# Mutating a nanobody against a Streptomyces DUF4873 domain-containing protein

Target sequence: MGNTYRGWATVIADGTGTAVEADLYAIQEKGRLSAWHGSLHTGAGASRWAVRGKTLDLRLPNGRQGECVITKVFPETGRAEVTGNGPVPFGSEHER

Starting nanobody binder, numbered sequentially: EVQLVESGGGLVQPGGSLRLSCAASGFTFSSYNMAWYRQAPGKGRELVAGITIGGLTAYADSVKGRFTISRDNAKNTLYLQMNSLRPEDTAVYYCAASPDDYGGGISSLKYWGQGTLVTVSS

The two are predicted to dock like this:
């Protein structure tokens, strides 16, 4: 029912790409993907982009890309929570 | 039957180098995005590097400038060149493959290898 993406992706911050594991979820309303959220994982203590409030682009391996903002950081596990700032970059409903 | 078989792990001193290989069979290798993951003792599995079907690469911040991922579609093999190794790189390294049609799916990771151990120790 909901659309999810679990796999690796590239965080683009300040023109620099970093490989992360992404667990993303989009909420579908009236047959449309309307909002997306998720977590990014890089391993403990490794990432300069993992700063609350930072806006970044997330590029999926098939070339789709979405903008998101970091809402929370867990440095001990290398996890960051993100919220999408626009169109969902995954799922077949995103093609508009 | 799909198989991903990692090799090339071993014991190496800090500052040393290793080259890992992942031999793939049972699927169309050139149609899959590939990645290396690692799992250190007592820790969760973490992404190291990825390479797309088209050859675009990305690296975790912890390995940038030291590791190079590559693929050879003619040999159905994924590689990881690891240079300037550190004790923190000690882990079991896993090869993973995912198809390029993950946009509507729940999970894009399809196949995993069984791992090869890399130990970086004085």
């Amino acid at each position: 029912m909901g659309n999810t993406y679990r796999g690796w992706a590239t965080v683009i911050a300040d023109g620099t790409g970093t490989a992360v594991e992404a667990d993303l979820y989009a909420i579908q309303e009236k047959g449309r993907l309307s909002a997306w959220h998720g977590s990014l994982h890089t391993g403990a203590g490794a990432s300069r982009w993992a700063v609350r409030g930072k806006t970044l682009d997330l590029r999926l391996p098939n070339g789709r890309q979405g903008e998101c903002v970091i809402t929370k950081v867990f440095p001990e596990t290398g996890r960051a929570e993100v919220t999408g700032n626009g169109p969902v970059p995954f799922g077949s409903e995103h093609e508009r | 039957e799909v198989q991903l078989v990692e090799s090339g792990g071993g014991l190496v001193q800090p500052g040393g180098s290793l080259r890992l290989s992942c031999a793939a069979s049972g699927f169309t290798f050139s149609s899959y995005n590939m990645a290396w993951y690692r799992q250190a003792p007592g820790k969760g599995r973490e992404l190291v590097a990825g390479i797309t079907i088209g050859g675009l690469t990305a690296y975790a911040d912890s390995v940038k400038g030291r590791f190079t991922i590559s693929r050879d579609n003619a040999k159905n093999t994924l590689y990881l060149q690891m240079n300037s190794l550190r004790p923190e790189d000690t882990a079991v390294y896993y090869c993973a493959a995912s198809p390029d049609d993950y946009g509507g799916g729940i999970s894009s990771l399809k196949y995993w290898g069984q791992g090869t151990l890399v130990t970086v120790s004085s």

All structures and binding effects here are predicted from computer models rather than measured.

## Design 1

Q: The binder changes G to E at position 103 and I to G at 106. G103 grazes target G91 and S92, while I106 has no stable contact. Would this improve on the starting parent?

A: Yes, a large improvement is predicted, and this becomes the parent. E103 brushes target G2, G91 and S92, and G106 brushes target T4 and R6. Such faint contacts explain little, though glycine may help the CDR3 loop settle.

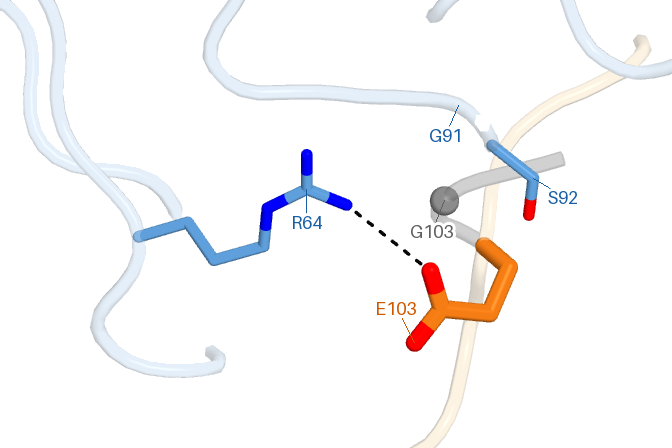
G to E at 103 near target R64, G91 and S92, with the old side chain gray, the new orange and the target blue. The close-ups each come from a single predicted structure, whose polar contacts are dashed; the description keeps to bonds found in a majority of the models.

## Design 2

Q: Y102 rests against target Y5, and E103 skims target G2, G91 and S92. What is the binding consequence of Y to G at position 102 and E to G at 103?

A: Reduced binding is predicted, so the parent stays. G102 makes a backbone hydrogen bond with target G91, and G103 grazes target T4 and Y5. These probably cannot replace the aromatic packing.

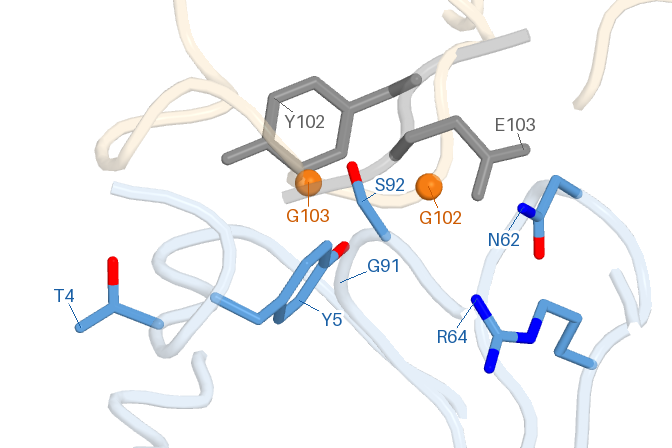
Glycines introduced at 102 and 103, with target Y5, N62 and G91.

## Design 3

Q: The mutations are I to Q at position 51, E to H at 103 and L to Y at 109. The old residues lightly touch the target: I51 at W8, E103 at G2, G91 and S92, and L109 from R6 to W8. How does complex formation respond?

A: It is predicted to be strongly disfavoured. Q51 and H103 make only faint contacts. Y109 presses on target G7 and W8 and hydrogen-bonds to the latter's backbone, but S108 stops packing against target Y5. The bulky ring may displace the loop.

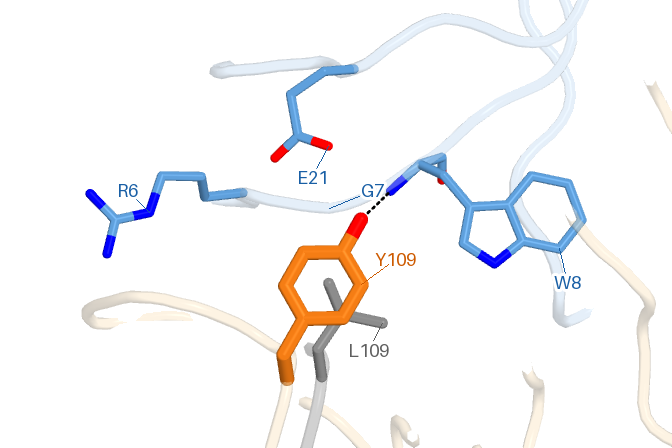
L to Y at 109, with target R6, G7, W8 and E21.

## Design 4

Q: N33 sits against target P61, A35 against target W8, and G106 grazes target T4 and R6. Does affinity improve with N to V at position 33, A to V at 35 and G to Q at 106?

A: No, predicted affinity drops sharply. The binder cannot be placed reliably, so contacts offer no explanation.

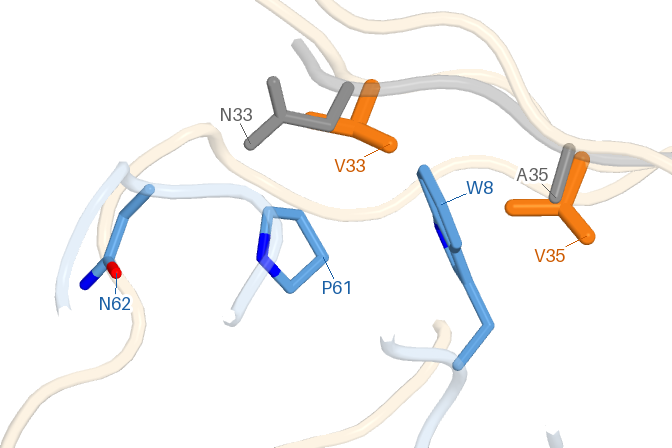
Valines introduced at 33 and 35, with target W8, P61 and N62.

## Design 5

Q: S107 brushes target R6, while S108 hydrogen-bonds to that residue's backbone and packs against target Y5. Would S to I at position 107 and S to R at 108 improve the parent?

A: No, a major setback is predicted. Neither new residue holds a contact, and A35 loses its packing against target W8. Although K110 gains a salt bridge to target E21, losing the backbone pairing probably costs more.

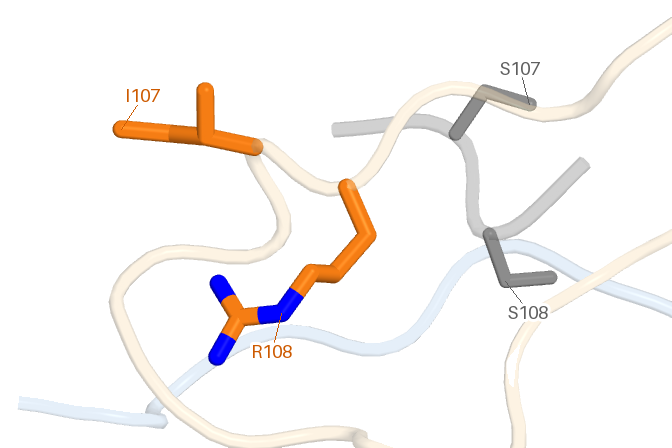
S to I at 107 and S to R at 108, with the parent overlaid on the new pose and no target residue near enough to draw.

## Design 6

Q: Y59 pairs backbones with target A19, and L109 skims target R6 to W8. What happens to binding with Y to F at position 59 and L to D at 109?

A: Predicted binding is reduced. F59 keeps the pairing and K110 forms a salt bridge with target E21, but D109 has no lasting contact. Packing of A35 against target W8 and S108 against target Y5 disappears. Aspartate may be too polar for this spot.

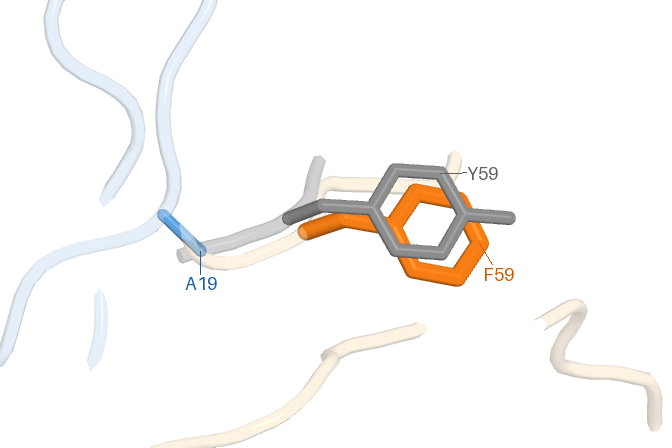
Y to F at 59, with target A19.

## Design 7

Q: N33 rests on target P61, I51 grazes target W8, and G104 grazes target G2 and T4. How do N to L at position 33, I to L at 51 and G to A at 104 affect complex formation?

A: It is predicted to be much less favourable. No dependable arrangement emerges, leaving the responsible mutation unclear.

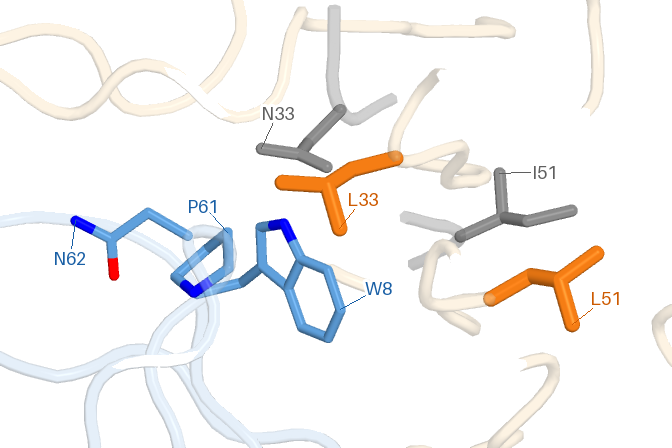
Leucines introduced at 33 and 51, with target W8, P61 and N62.

## Design 8

Q: A58 lies against target T10 and A19, and S108 engages target Y5 and R6. Do A to N at position 58 and S to Q at 108 raise affinity?

A: No, predicted affinity falls steeply. Both mutations enlarge small interface residues, so crowding is plausible, but the modelled complex is too uncertain to show it.

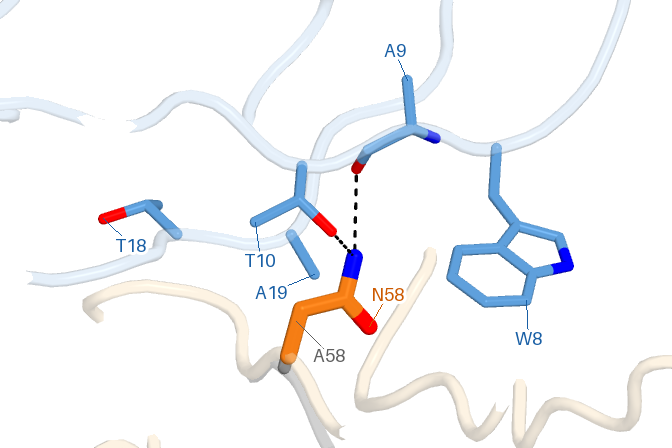
A to N at 58, with target W8, T10 and A19.

## Design 9

Q: N33 meets target P61, and A58 meets target T10 and A19. Would N to T at position 33 and A to Y at 58 make a better binder?

A: No, a large setback is expected, and the binder's placement is unresolved. Tyrosine may not fit alanine's space, though the threonine could also contribute.

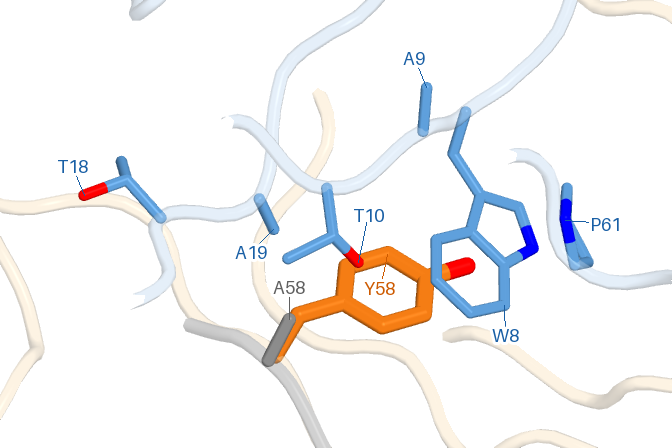
A to Y at 58, overlaid on the parent's pose, with target W8, T10 and A19.

## Design 10

Q: G105 pairs backbones with target T4, G106 brushes target T4 and R6, and S107 also brushes the latter. What follows from G to F at position 105, G to V at 106 and S to R at 107?

A: Greatly reduced binding is predicted. F105 and V106 only graze the target. R107 forms a salt bridge with target E21, and Y102 gains packing against target P61 and N62. However, backbone pairing with target T4 and R6 is lost, along with packing by A35 and S108, suggesting a costly loop shift.

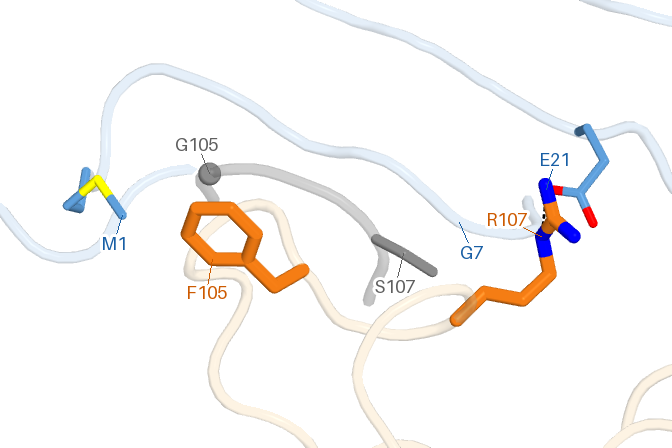
G to F at 105 and S to R at 107 near target M1, G7 and E21, with the parent overlaid on the new pose.

## Design 11

Q: A58 contacts target T10 and A19, Y102 leans on target Y5, and S107 skims target R6. How does complex formation fare with A to S at position 58, Y to K at 102 and S to M at 107?

A: It is predicted to be heavily disfavoured. S58 adds hydrogen bonds to target T10 and A19, and M107 packs against target Y5 and P61. But K102 disengages and S108 loses its backbone pairing with target R6, which likely outweighs the additions.

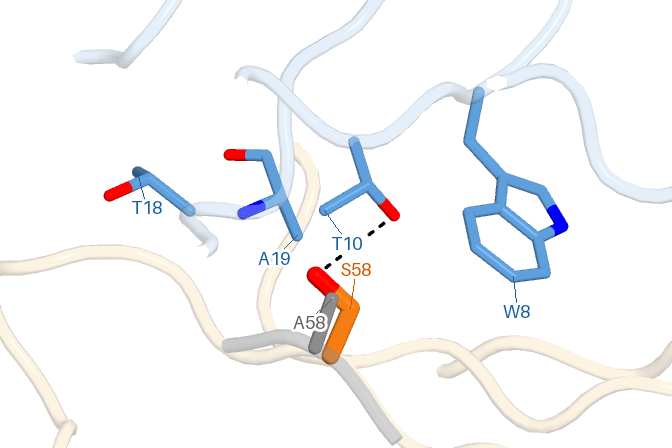
A to S at 58, with target W8, T10, T18 and A19.

## Design 12

Q: N33 rests on target P61, and G105 pairs backbones with target T4. Does affinity rise with N to H at position 33 and G to S at 105?

A: Yes, predicted affinity improves, and this becomes the parent. H33 still contacts target P61, while S105 merely brushes target M1 and T4. Binder D61 gains a hydrogen bond to target W49, and D100 loses packing against target N62. Histidine's ring may suit the proline, although neither mutation is tested alone.

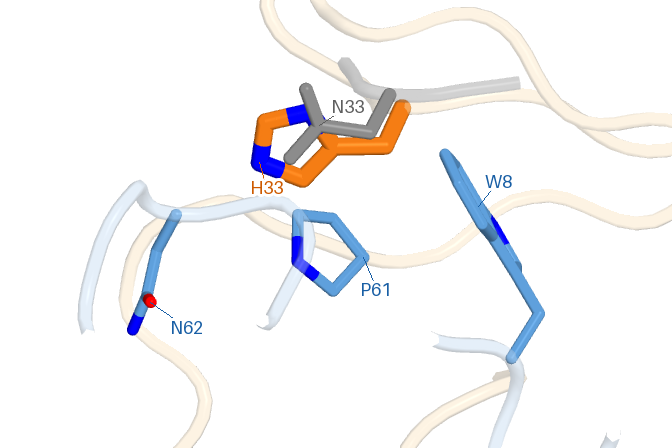
N to H at 33, with target W8, P61 and N62.

## Design 13

Q: S98 has no consistent contact, and S107 grazes target R6. Would S to Q at position 98 and S to Y at 107 improve the parent?

A: No, a setback is predicted. Q98 hydrogen-bonds to target Y5 and the backbone of target W8. Y107 pairs backbones with target R6 and takes over from Y102 against target Y5, perhaps a poor exchange. D61 also loses its bond to target W49.

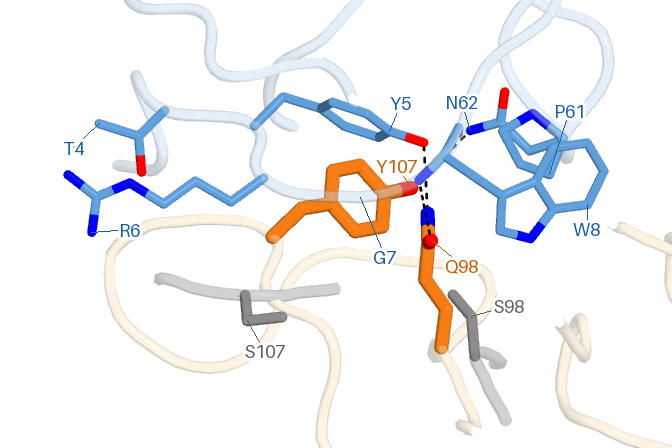
S to Q at 98 and S to Y at 107, with target Y5, R6 and W8.

## Design 14

Q: A35 sits against target W8, S98 lacks a stable partner, and L109 skims target R6 to W8. What is the consequence of A to I at position 35, S to Q at 98 and L to V at 109?

A: Enhanced binding is predicted, making this the parent. I35 and now A58 pack against target W8, Q98 hydrogen-bonds to target Y5, and G104 pairs backbones with target T4. V109 makes no lasting contact. Fuller hydrophobic packing and the added hydrogen bonds may share the credit.

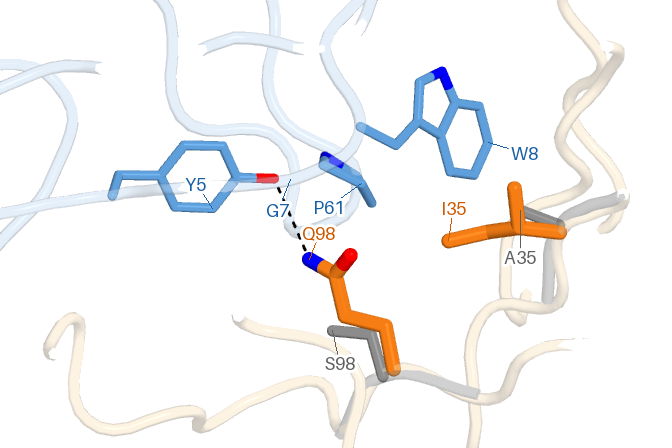
S to Q at 98 and A to I at 35, with target Y5, G7, W8 and P61.

## Design 15

Q: E103 grazes target G2, S105 grazes target T4, and S108 bonds to the backbone of target R6. How do E to S at position 103, S to Q at 105 and S to E at 108 affect complex formation?

A: It is predicted to be disfavoured. E108 keeps the backbone pairing and adds a salt bridge to target R6, but S103 and Q105 hold no contacts. G104 loses its bonds to target T4, possibly the greater cost.

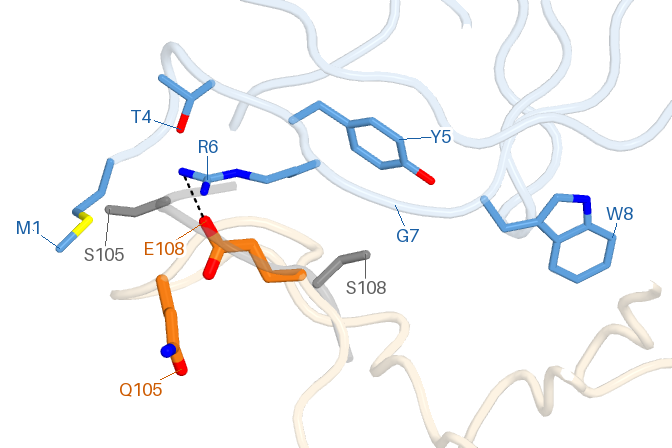
S to E at 108 and S to Q at 105, with target T4, Y5 and R6.

## Design 16

Q: S105 and S107 lightly touch target T4 and R6, respectively. Do S to N at position 105 and S to D at 107 improve affinity?

A: No, predicted affinity is about steady, and the parent stays. N105 brushes target M1 to T4, and D107 forms a salt bridge with target R6. The cost of stripping water from the charges may offset their attraction.

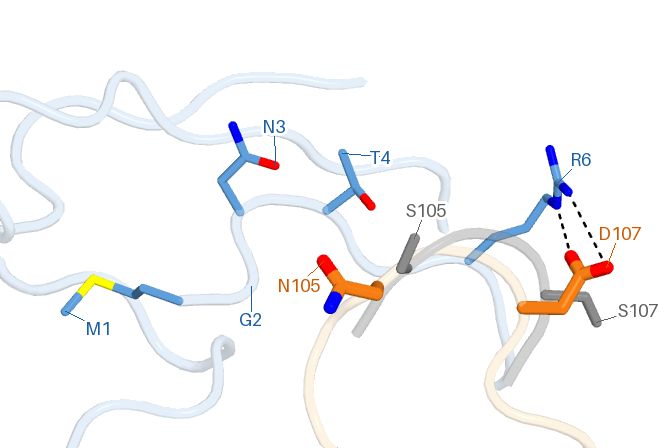
S to N at 105 and S to D at 107, with target M1 to T4 and R6.

## Design 17

Q: G50 grazes target W8, Y59 pairs backbones with target A19, and D100 rests on target N62. Would G to Y at position 50, Y to L at 59 and D to L at 100 be an improvement?

A: No, a severe setback is predicted, with no trustworthy model of the complex. One possibility is that tyrosine crowds target W8.

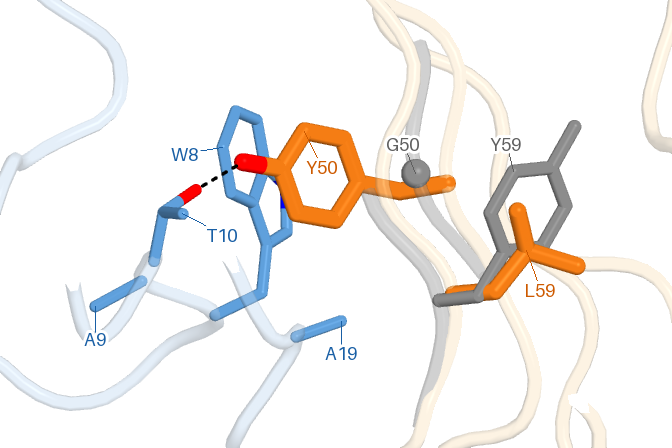
G to Y at 50 and Y to L at 59, with target W8, T10 and A19.

## Design 18

Q: H33, I35 and Y102 pack against target P61, W8 and Y5, respectively. What do H to N at position 33, I to A at 35 and Y to G at 102 do to binding?

A: Predicted binding is reduced. N33 and A35 keep the same partners, and G102 pairs backbones with target G91. Although Q98 and D100 gain hydrogen bonds, A58 loses its packing against target W8 and G104 its pairing with target T4. The smaller side chains probably fill the interface less well.

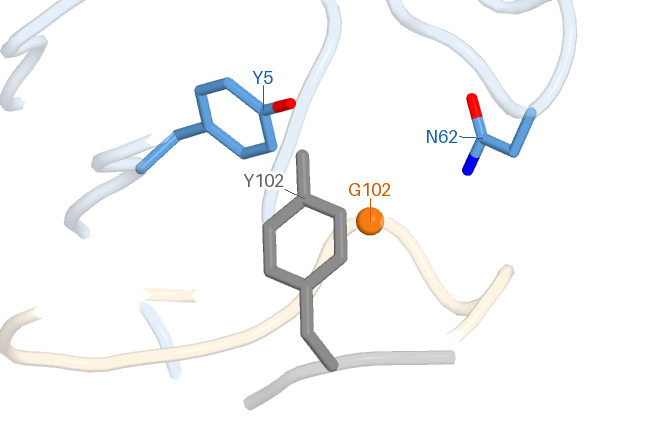
Y to G at 102 near target Y5 and N62, with the parent overlaid on the new pose.

## What the predictions favour

Design 14, which carries forward the mutations of designs 1 and 12, is the best overall. Its interface is confidently modelled, and it is predicted to bind far better than the start.

Final sequence: EVQLVESGGGLVQPGGSLRLSCAASGFTFSSYHMIWYRQAPGKGRELVAGITIGGLTAYADSVKGRFTISRDNAKNTLYLQMNSLRPEDTAVYYCAAQPDDYEGSGSSVKYWGQGTLVTVSS

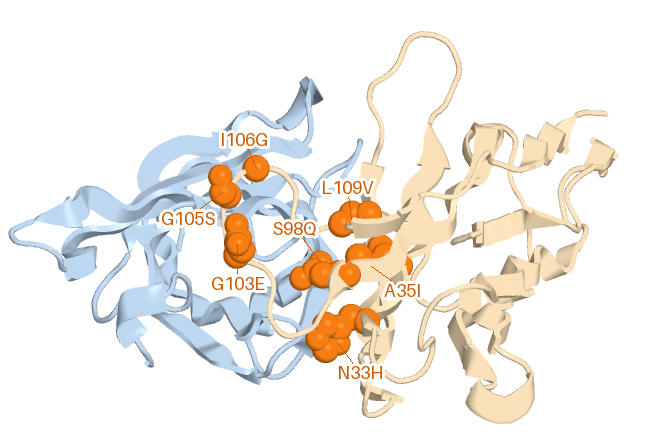
The final complex, with the target pale blue, the binder pale orange and side chains that differ from the start as orange spheres.

The predictions favour surrounding target W8 with nonpolar surface from binder I35, L47, T52 and a small A58. They also favour rings at 33 and 102, with histidine against target P61 and tyrosine against target Y5. Polar side chains supply hydrogen bonds: Q98 to target Y5, Y37 to target E21, and D61 and K64 around target T18.

Backbone pairing joins binder Y59, G104 and S108 to target A19, T4 and R6, and small residues at 104, 106 and 108 appear to suit it. Because mutations come in groups, these individual preferences remain inferences. The predictions argue against removing the ring at 102, enlarging 50, 58 or 108, placing tyrosine or aspartate at 109, or trading backbone pairing for a salt bridge.